# Mutating an antibody Fv against a four-helix bundle protein

The target, a four-helix bundle protein from Gemmatimonadota: MPNNPKNLMVLARARAFAVELHRAVDRRERLLGRASPGLRNQMLRASMSIPLNIAEGAGKDTRAEFAQFVGHAIGSANEVEQQMLLAQALTLFDGEIDPLLDECREIRMMLYGLRKRLQSID

The starting Fv, with heavy and light variable domains: VH: QVQLVQSGAEVKKPGSSVKVSCKASGGIFNYYGYHWVRQAPGQGLEWMGEIILLFALLDYNQRFKGRVTITADESTSTAYMELSSLRSEDTAVYYCARTSVKSSEQGFDIWGQGTLVTVSS VL: DIVMTQTPLSLSVTPGQPASISCRSSQSLVDSDGDLRLHWYLQKPGQSPQLLIYEASNRASGVPDRFSGSGSGTDFTLKISRVEAEDVGVYYCMQTKKLPYTFGQGTKLEIK

The two are predicted to dock like this:
């Protein structure tokens, strides 16, 4: 019943996204880190919450519990998307952020698909 | 081009097993759900189960309780369905089908050509 | 199990005339995201099923716009605005709300 987090490819993909966002933010330290440190910290925290919620949910005993944590991961993906759009609108990121936005949206769509399947059990 | 190519027709005796293969081309194999659906002669469609490697999920129709085993081999991009303890009622065309695993489930968008399994004494 | 009931089970249509097929589910097919977990397939004679409509109303790639789907909750309809000879076959609805996934009995469409 519980999924093994080690074999869960969507978890690995969410983790890679969080790492790439961290690296992008580090390259923009003078812009984002200095001009809006609150937004920077919120972005990094939300991005880490995606894989951490997936991993915690995968360790639960039931699919219903797993689905709840996938819902939390979806919420975190929604949050980090808006934070990236804010950073872009404030010109704190260049065009580099667009691939990260695309990846975040892809992960969220996979998480919605995962949750729908976890909720299909009767 | 995306295709699902299934193994050939089989004739089986009651009590034996059959294993049908479904080779996928196009796309990344692990990023889709693979379903098995059967159709007895002149009858409707019956869902048997699904495997989704991306989510590490495997689900069966409980009607087949313990008789169906669905597996996949990433290295050959092939899904398998094995049905054991065969009966004459299991005579059917067995289809594999693919679906997207993303938020908007798009139904089963690609189907294999079907594999006729005939169970006769 | 969610029971899917199609009506009619057989339909004979003059070319160029409309056709309508009903699918009724024993439980609501609205999921927690508000999506309708109902899909339509056509199985032409001698062929594998092909997806026509997903999530009640969305046409699959390559499906002509004369096919449309509608409905909500437990009642769904597939409409063909002008039936053509290539539309012959058996139409199935399928739900993906709850395991096991289930199909309707099928509606055979023929040309008069």
């Amino acid at each position: 019943m519980p999924n093994n987090p080690k074999n869960l490819m969507v978890l690995a993909r969410a983790r890679a996204f969080a790492v790439e966002l961290h690296r992008a933010v580090d390259r923009r330290e003078r812009l984002l880190g200095r001009a809006s440190p609150g937004l920077r910290n919120q972005m990094l925290r939300a991005s880490m919450s995606i894989p951490l919620n997936i991993a915690e949910g995968a360790g639960k005993d039931t699919r219903a519990e797993f689905a709840q944590f996938v819902g939390h991961a979806i919420g975190s993906a929604n949050e980090v998307e808006q934070q990236m759009l804010l950073a872009q609108a404030l010109t704190l990121f260049d065009g580099e952020i667009d691939p990260l936005l695309d990846e975040c949206r892809e992960i969220r769509m996979m998480l919605y698909g995962l949750r729908k399947r976890l909720q299909s059990i009767d | 081009q995306v295709q699902l190519v299934q193994s050939g027709a089989e004739v089986k005796k009651p009590g034996s097993s059959v294993k049908v293969s479904c080779k996928a081309s196009g796309g990344i194999f692990n990023y889709y759900g693979y379903h098995w659906v059967r159709q007895a002669p002149g009858q409707g469609l019956e869902w048997m189960g699904e495997i989704i490697l991306l989510f590490a999920l495997l689900d069966y129709n409980q009607r087949f309780k313990g008789r169906v085993t669905i597996t996949a081999d990433e290295s050959t991009s092939t899904a398998y369905m094995e049905l054991s303890s065969l009966r004459s009622e299991d005579t059917a065309v067995y289809y594999c089908a693919r679906t997207s695993v993303k938020s908007s489930e798009q139904g089963f968008d690609i189907w294999g050509q079907g594999t006729l399994v005939t169970v006769s004494s | 199990d969610i029971v899917m009931t199609q009506t009619p089970l057989s339909l004979s249509v003059t070319p160029g005339q409309p056709a309508s097929i009903s699918c009724r589910s024993s439980q609501s097919l609205v999921d927690s995201d508000g999506d309708l977990r109902l899909h339509w397939y056509l199985q032409k004679p001698g062929q594998s099923p092909q997806l026509l409509i997903y999530e009640a109303s969305n046409r699959a790639s390559g499906v002509p716009d004369r096919f449309s789907g509608s409905g909500s909750g437990t009642d769904f309809t597939l409409k063909i605005s002008r039936v053509e000879a290539e539309d012959v076959g058996v139409y199935y609805c399928m739900q993906t709300k709850k395991l096991p996934y289930t199909f309707g009995q099928g509606t055979k469409l023929e040309i008069k």

The site is mostly helical. Target Met9, Val10, Met110, Gly113 and Leu114 form a nonpolar patch facing the antibody's CDR-H2 loop. Nearby, target Arg115, Lys116 and Arg117 meet acidic antibody side chains, while target Glu106 pairs with a lysine in CDR-H3.

Numbering is sequential along each chain. All structures and outcomes here are model predictions, so experiments might show something different.

## Round 1: heavy Ile52 to Val

Heavy Ile52, in CDR-H2, rests against target Arg117, and valine shortens it by one carbon. Computed binding goes up, and this variant becomes the parent.

Valine keeps the arginine contact. Elsewhere, heavy Ala56 reaches target Pro2 and heavy Tyr31 leaves target Met110. The smaller side chain may let the loop settle more comfortably.

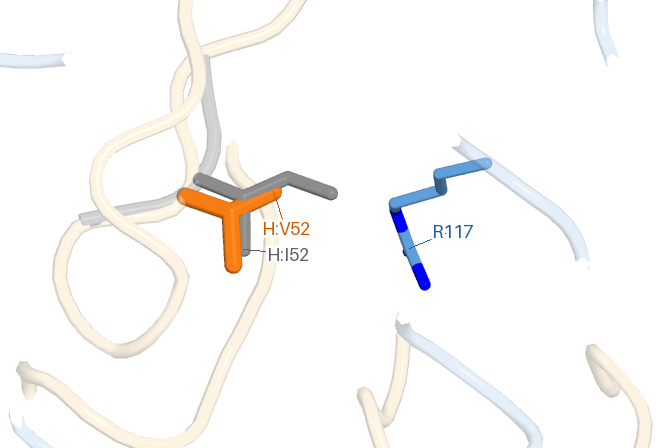
Heavy Ile52 to Val beside target Arg117, with the old side chain gray, the new one orange and the target blue. Dashes in these pictures mark polar contacts in a single prediction; the text goes by what most predictions agree on, which may be fewer bonds.

## Round 2: light Leu99 to Pro

Light Leu99, in CDR-L3, lies against target Ser120. Proline here is predicted to be strongly deleterious, and the parent stays.

Proline still touches that serine, so the contacts do not explain the drop. Its ring restricts the backbone and may distort the loop.

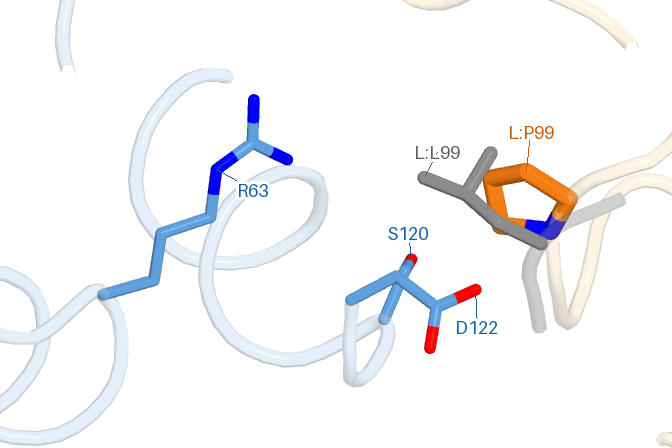
Light Leu99 to Pro, with target Arg63, Ser120 and Asp122.

## Round 3: heavy Lys102 to Tyr, light Lys97 to Val

Heavy Lys102 forms a salt bridge with target Glu106 and touches target Met109 and Met110. Light Lys97 makes a backbone hydrogen bond to target Ser120. The double mutant is inferior by the score and is dropped.

Tyrosine keeps the methionine contacts but trades the salt bridge for a hydrogen bond, while valine only grazes the serine. Heavy Ser103 also loses its backbone bond to target Met109. Losing the charge pair is a plausible cost, though neither mutation is tested alone.

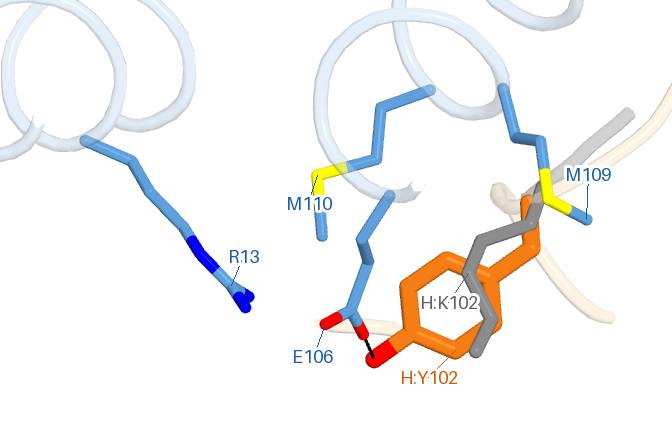
Heavy Lys102 to Tyr, with target Arg13, Glu106, Met109 and Met110.

## Round 4: heavy Glu50 to Phe, heavy Leu54 to Pro

Heavy Glu50 forms a salt bridge with target Arg117. Heavy Leu54 contacts target Met9, Val10 and Met110, bonding backbone to backbone with the first two. Computed binding falls sharply, so the parent is kept.

The variant has no reliable predicted placement from which to read contacts. Phenylalanine cannot form a salt bridge and proline constrains the loop, so either could be responsible.

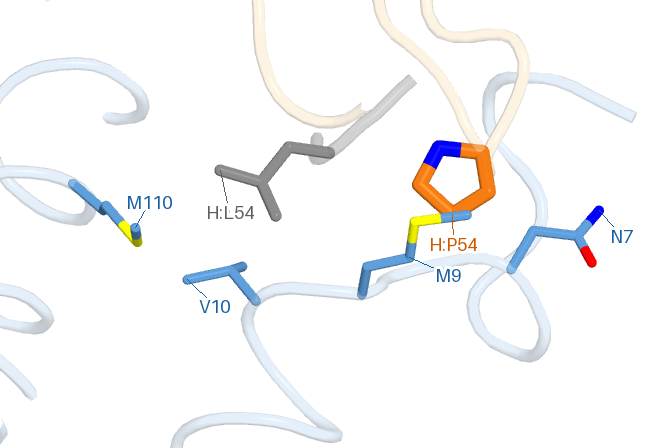
Heavy Leu54 to Pro, laid onto the parent's pose near target Met9, Val10 and Met110.

## Round 5: heavy Ala56 to Lys

Heavy Ala56 touches target Pro2 and shares a backbone hydrogen bond with target Asn3. The mutation is predicted to be neutral and is not carried forward.

Lysine lies against target Asn7 and Leu8 instead, and heavy Leu54 loses its backbone bonds to target Met9 and Val10. The gains and losses may roughly cancel.

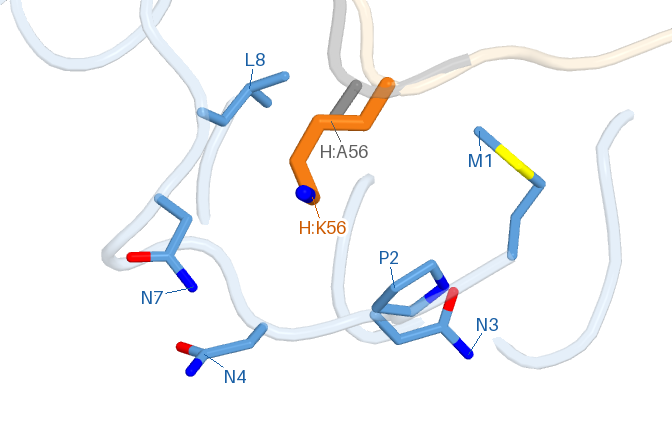
Heavy Ala56 to Lys, with target Pro2, Asn3, Asn7 and Leu8.

## Round 6: heavy Phe55 to Ile, light Ser32 to Tyr

Heavy Phe55 nestles among target Val10, Met110, Gly113, Leu114 and Arg117. Light Ser32, in CDR-L1, hydrogen-bonds to target Gln119. Together the mutations are computed to be highly unfavorable, and both are discarded.

How this variant would sit is uncertain. Isoleucine may cover the nonpolar patch poorly, or tyrosine may crowd a spot that suits serine.

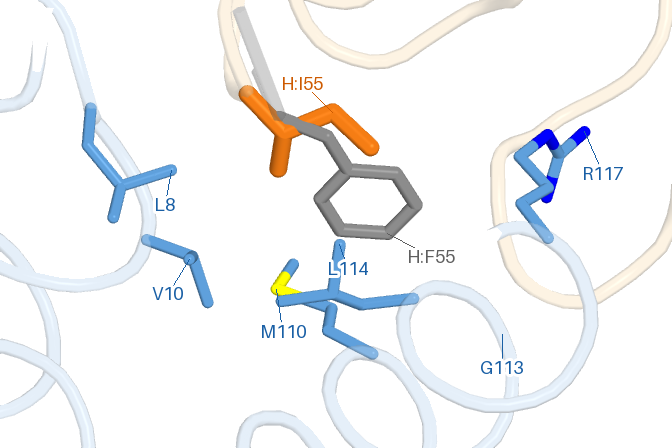
Heavy Phe55 to Ile, overlaid on the parent's pose with target Val10, Met110, Gly113, Leu114 and Arg117.

## Round 7: heavy Phe55 to Trp, heavy Ala56 to Gly

The ring on the nonpolar patch grows, while the neighboring alanine, which touches target Pro2, loses its methyl group. This variant is far inferior by the score, and the parent stands.

Tryptophan retains target Gly113, Leu114 and Arg117 but loses Val10 and Met110, and glycine merely brushes target Asn7. Heavy Val52 and light Leu99 also lose packing. An oversized ring or a looser backbone could each contribute.

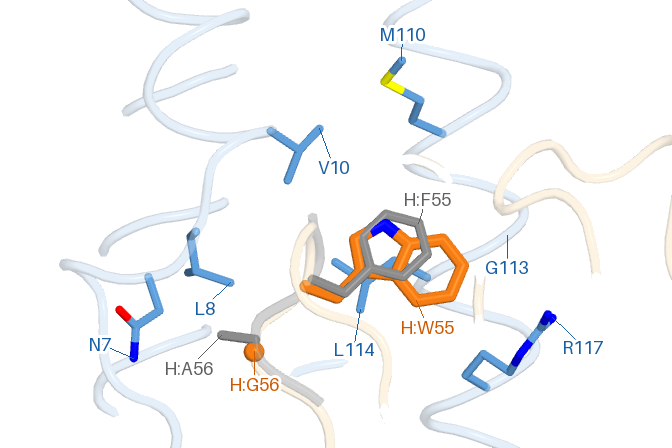
Heavy Phe55 to Trp and Ala56 to Gly, with target Asn7, Val10, Met110, Leu114 and Arg117.

## Round 8: heavy Val52 to Ile, heavy Val101 to Ile

Heavy Val52, against target Arg117, returns to isoleucine. Heavy Val101, in CDR-H3, only skims target Met109, Met110, Gly113 and Arg117. With both enlarged, computed binding goes down, so the valines stay.

Heavy Ile52 still meets the arginine, and heavy Ile101 gains no firm contact. Heavy Phe55 loses target Arg117, and light Leu99 loses target Ser120. Crowding near the arginine would agree with round 1, although the second mutation's share is unknown.

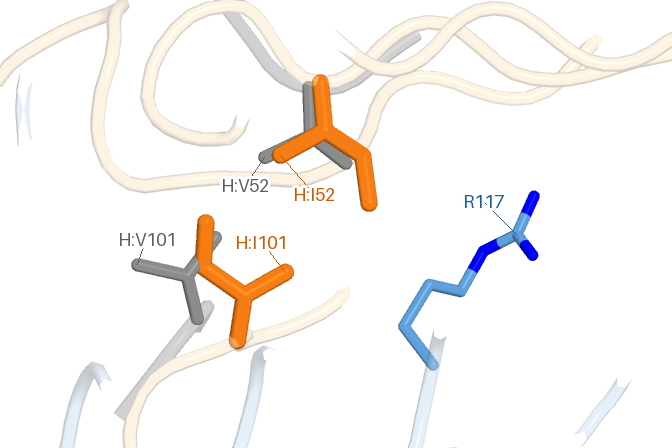
Heavy Val52 to Ile and Val101 to Ile, with target Arg117.

## Round 9: heavy Glu50 to Phe, heavy Phe55 to His

Both residues contact target Arg117, the glutamate through a salt bridge and the phenylalanine as it covers the nonpolar patch. The pair of mutations is predicted to be severely deleterious and is set aside.

No dependable pose emerges. The likely costs, inseparable here, are a lost charge partner and a smaller, more polar ring on a hydrophobic surface.

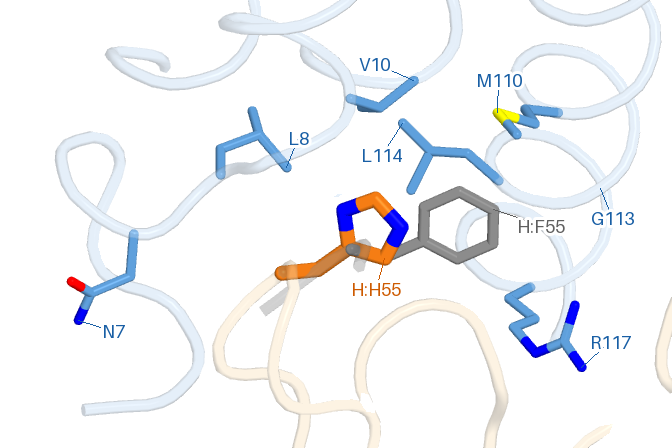
Heavy Phe55 to His, placed on the parent's pose among target Val10, Met110, Leu114 and Arg117.

## Round 10: light Arg37 to Lys

Light Arg37, in CDR-L1, lies against target Lys116 although both are positive. Lysine preserves that charge. The swap is computed to be unfavorable, and arginine remains.

Light Lys37 makes no lasting target contact. Light Leu99 slips off target Ser120, while heavy Ile51 gains target Pro2. Arginine's reach and flat guanidinium group may supply packing that lysine cannot.

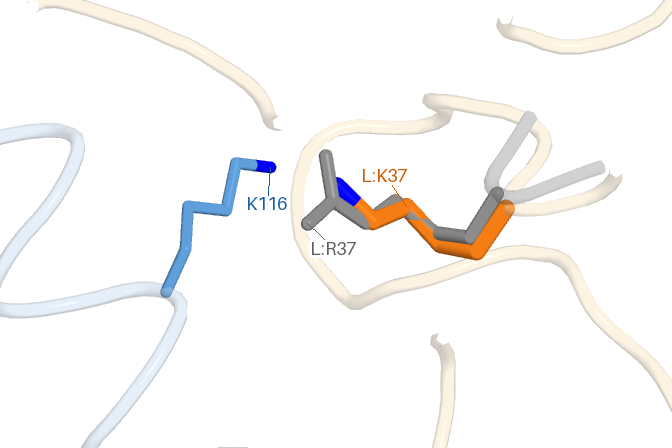
Light Arg37 to Lys, with target Lys116.

## Round 11: heavy Phe55 to Trp

The phenylalanine spanning target Val10, Met110, Gly113, Leu114 and Arg117 now changes alone. Computed binding drops steeply, leaving the parent in place.

Tryptophan again misses target Val10 and Met110, and heavy Val52 and light Leu99 again lose packing. A new salt bridge from heavy Asp59 to target Arg117 does not compensate. The larger ring apparently fits poorly, even without the glycine of round 7.

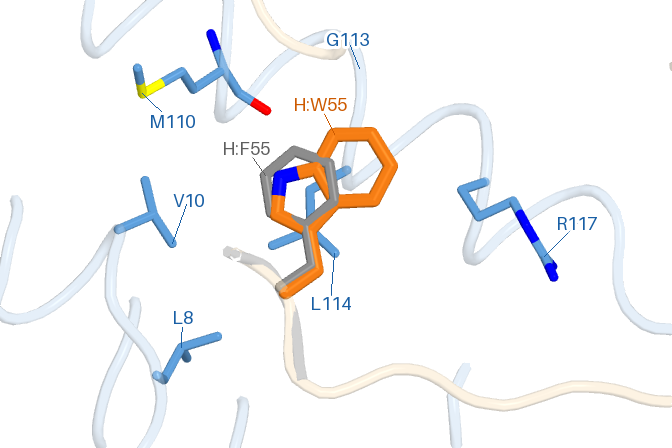
Heavy Phe55 to Trp, with target Val10, Met110, Gly113, Leu114 and Arg117.

## Round 12: heavy Asn30 to Leu, heavy Ala56 to His

Heavy Asn30, in CDR-H1, touches target Met9, while heavy Ala56 meets target Pro2 and Asn3. The combination is predicted to be beneficial and becomes the parent.

Leucine stays on the methionine, and histidine contacts target Met1 and Asn7. Heavy Tyr31 regains target Met110, and heavy Ser100 adds a backbone hydrogen bond to target Arg117. A hydrocarbon plausibly suits methionine better than an amide does, but this round cannot divide the credit.

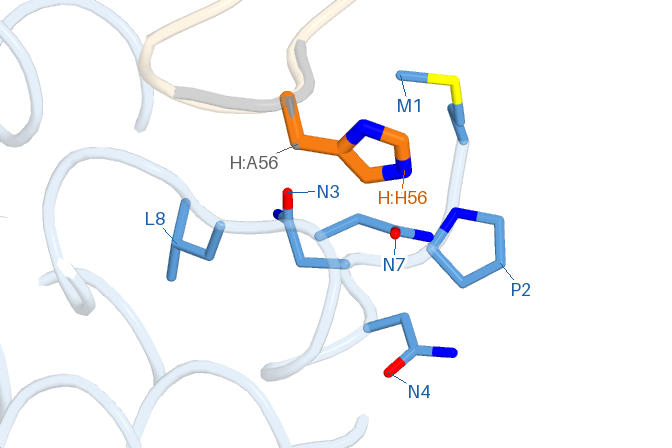
Heavy Ala56 to His, with target Met1, Pro2, Asn3 and Asn7.

## Round 13: heavy Leu54 to Phe, heavy His56 to Ala

Heavy Leu54 sits on target Met9, Val10 and Met110. Heavy His56, beside target Met1 and Asn7, reverts to alanine. The result is superior by the score, and both mutations are carried forward.

Phenylalanine keeps leucine's partners and backbone bonds, while alanine hardly reaches target Leu8. The ring may cover the patch more fully, though the reversion could also contribute.

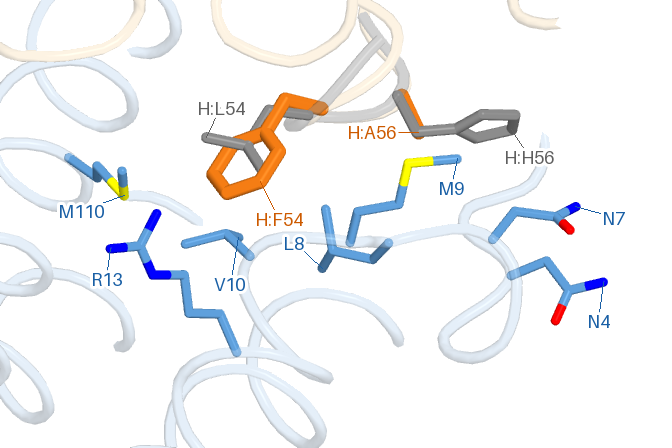
Heavy Leu54 to Phe and His56 to Ala, with target Asn7, Leu8, Met9, Val10 and Met110.

## Round 14: heavy Tyr31 to Leu, heavy Ala56 to Trp

Heavy Tyr31 hydrogen-bonds to target Arg13 and leans on target Met110, whereas heavy Ala56 has only a glancing contact with target Leu8. Replacing both is computed to be unfavorable, so neither change is kept.

Leucine scarcely reaches either of tyrosine's partners. Tryptophan picks up target Met1 and Asn7, and heavy Ser103 gains target Lys116. The loss of tyrosine's hydroxyl and ring may outweigh these additions, but tryptophan could carry its own cost.

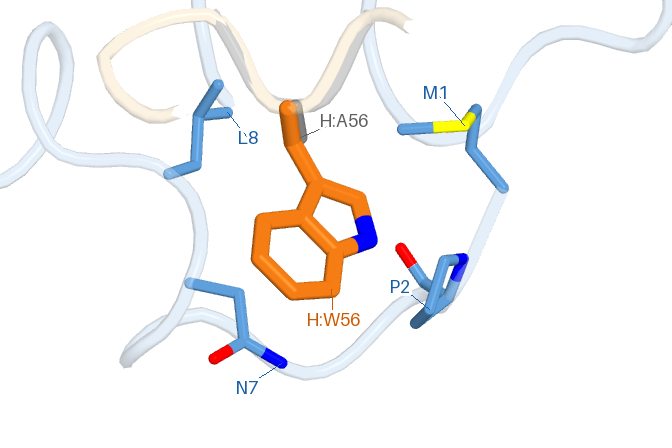
Heavy Ala56 to Trp, with target Met1, Pro2, Asn7 and Leu8.

## Round 15: heavy Phe55 to Leu

Heavy Phe55, still covering the nonpolar patch and touching target Arg117, gives way to a smaller aliphatic side chain. Computed binding goes down, and the parent is retained.

Leucine holds target Val10, Leu114 and Arg117 but misses Met110 and Gly113, and heavy Leu57 loses target Leu118. Hydrophobicity alone seems insufficient: a flat ring may fit better over the space that glycine leaves on the helix.

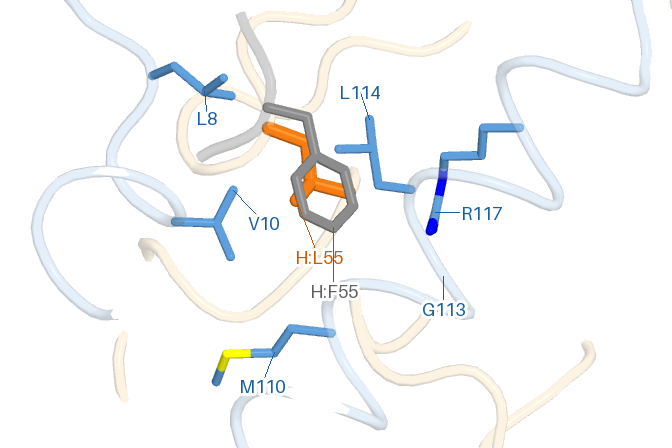
Heavy Phe55 to Leu, with target Val10, Met110, Gly113, Leu114 and Arg117.

## The final design

The best design comes from round 13 and is far superior to the start by the score. It carries heavy Asn30 to Leu, Ile52 to Val and Leu54 to Phe, and its interface is predicted with confidence.

Its sequence: VH: QVQLVQSGAEVKKPGSSVKVSCKASGGIFLYYGYHWVRQAPGQGLEWMGEIVLFFALLDYNQRFKGRVTITADESTSTAYMELSSLRSEDTAVYYCARTSVKSSEQGFDIWGQGTLVTVSS VL: DIVMTQTPLSLSVTPGQPASISCRSSQSLVDSDGDLRLHWYLQKPGQSPQLLIYEASNRASGVPDRFSGSGSGTDFTLKISRVEAEDVGVYYCMQTKKLPYTFGQGTKLEIK

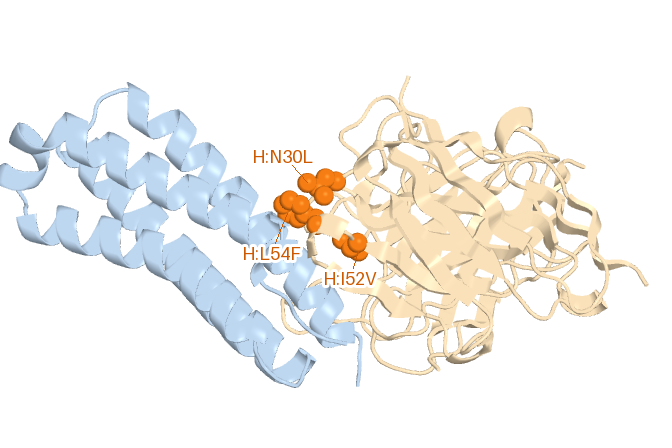
The final complex, with the target pale blue, the binder pale orange and side chains that differ from the start as orange spheres.

## What this target wants from a binder

The predictions favor closely fitted hydrophobic residues over target Met9, Val10, Met110 and Leu114. Heavy Phe55 is the clearest case, outranking both leucine and tryptophan in single mutations. Valine is preferred to isoleucine at heavy 52. Heavy Leu30 and Phe54 belong to the favored combination, though each arrives with a second mutation, and alanine suffices at heavy 56.

Around this core, the favored design matches charges: heavy Glu50 with target Arg117, heavy Asp59 with target Arg63, heavy Lys102 with target Glu106, and light Asp31, Asp33 and Asp35 with target Lys116. Heavy Tyr31 and light Ser32 add hydrogen bonds. These roles rest on modelled contacts and, at most, paired mutations. Single mutations support keeping light Arg37 against target Lys116 and light Leu99 against target Ser120.

The predictions argue against resizing heavy Phe55 or placing proline at light 99. Less directly, they disfavor proline at heavy 54 and trading salt bridges for aromatic bulk.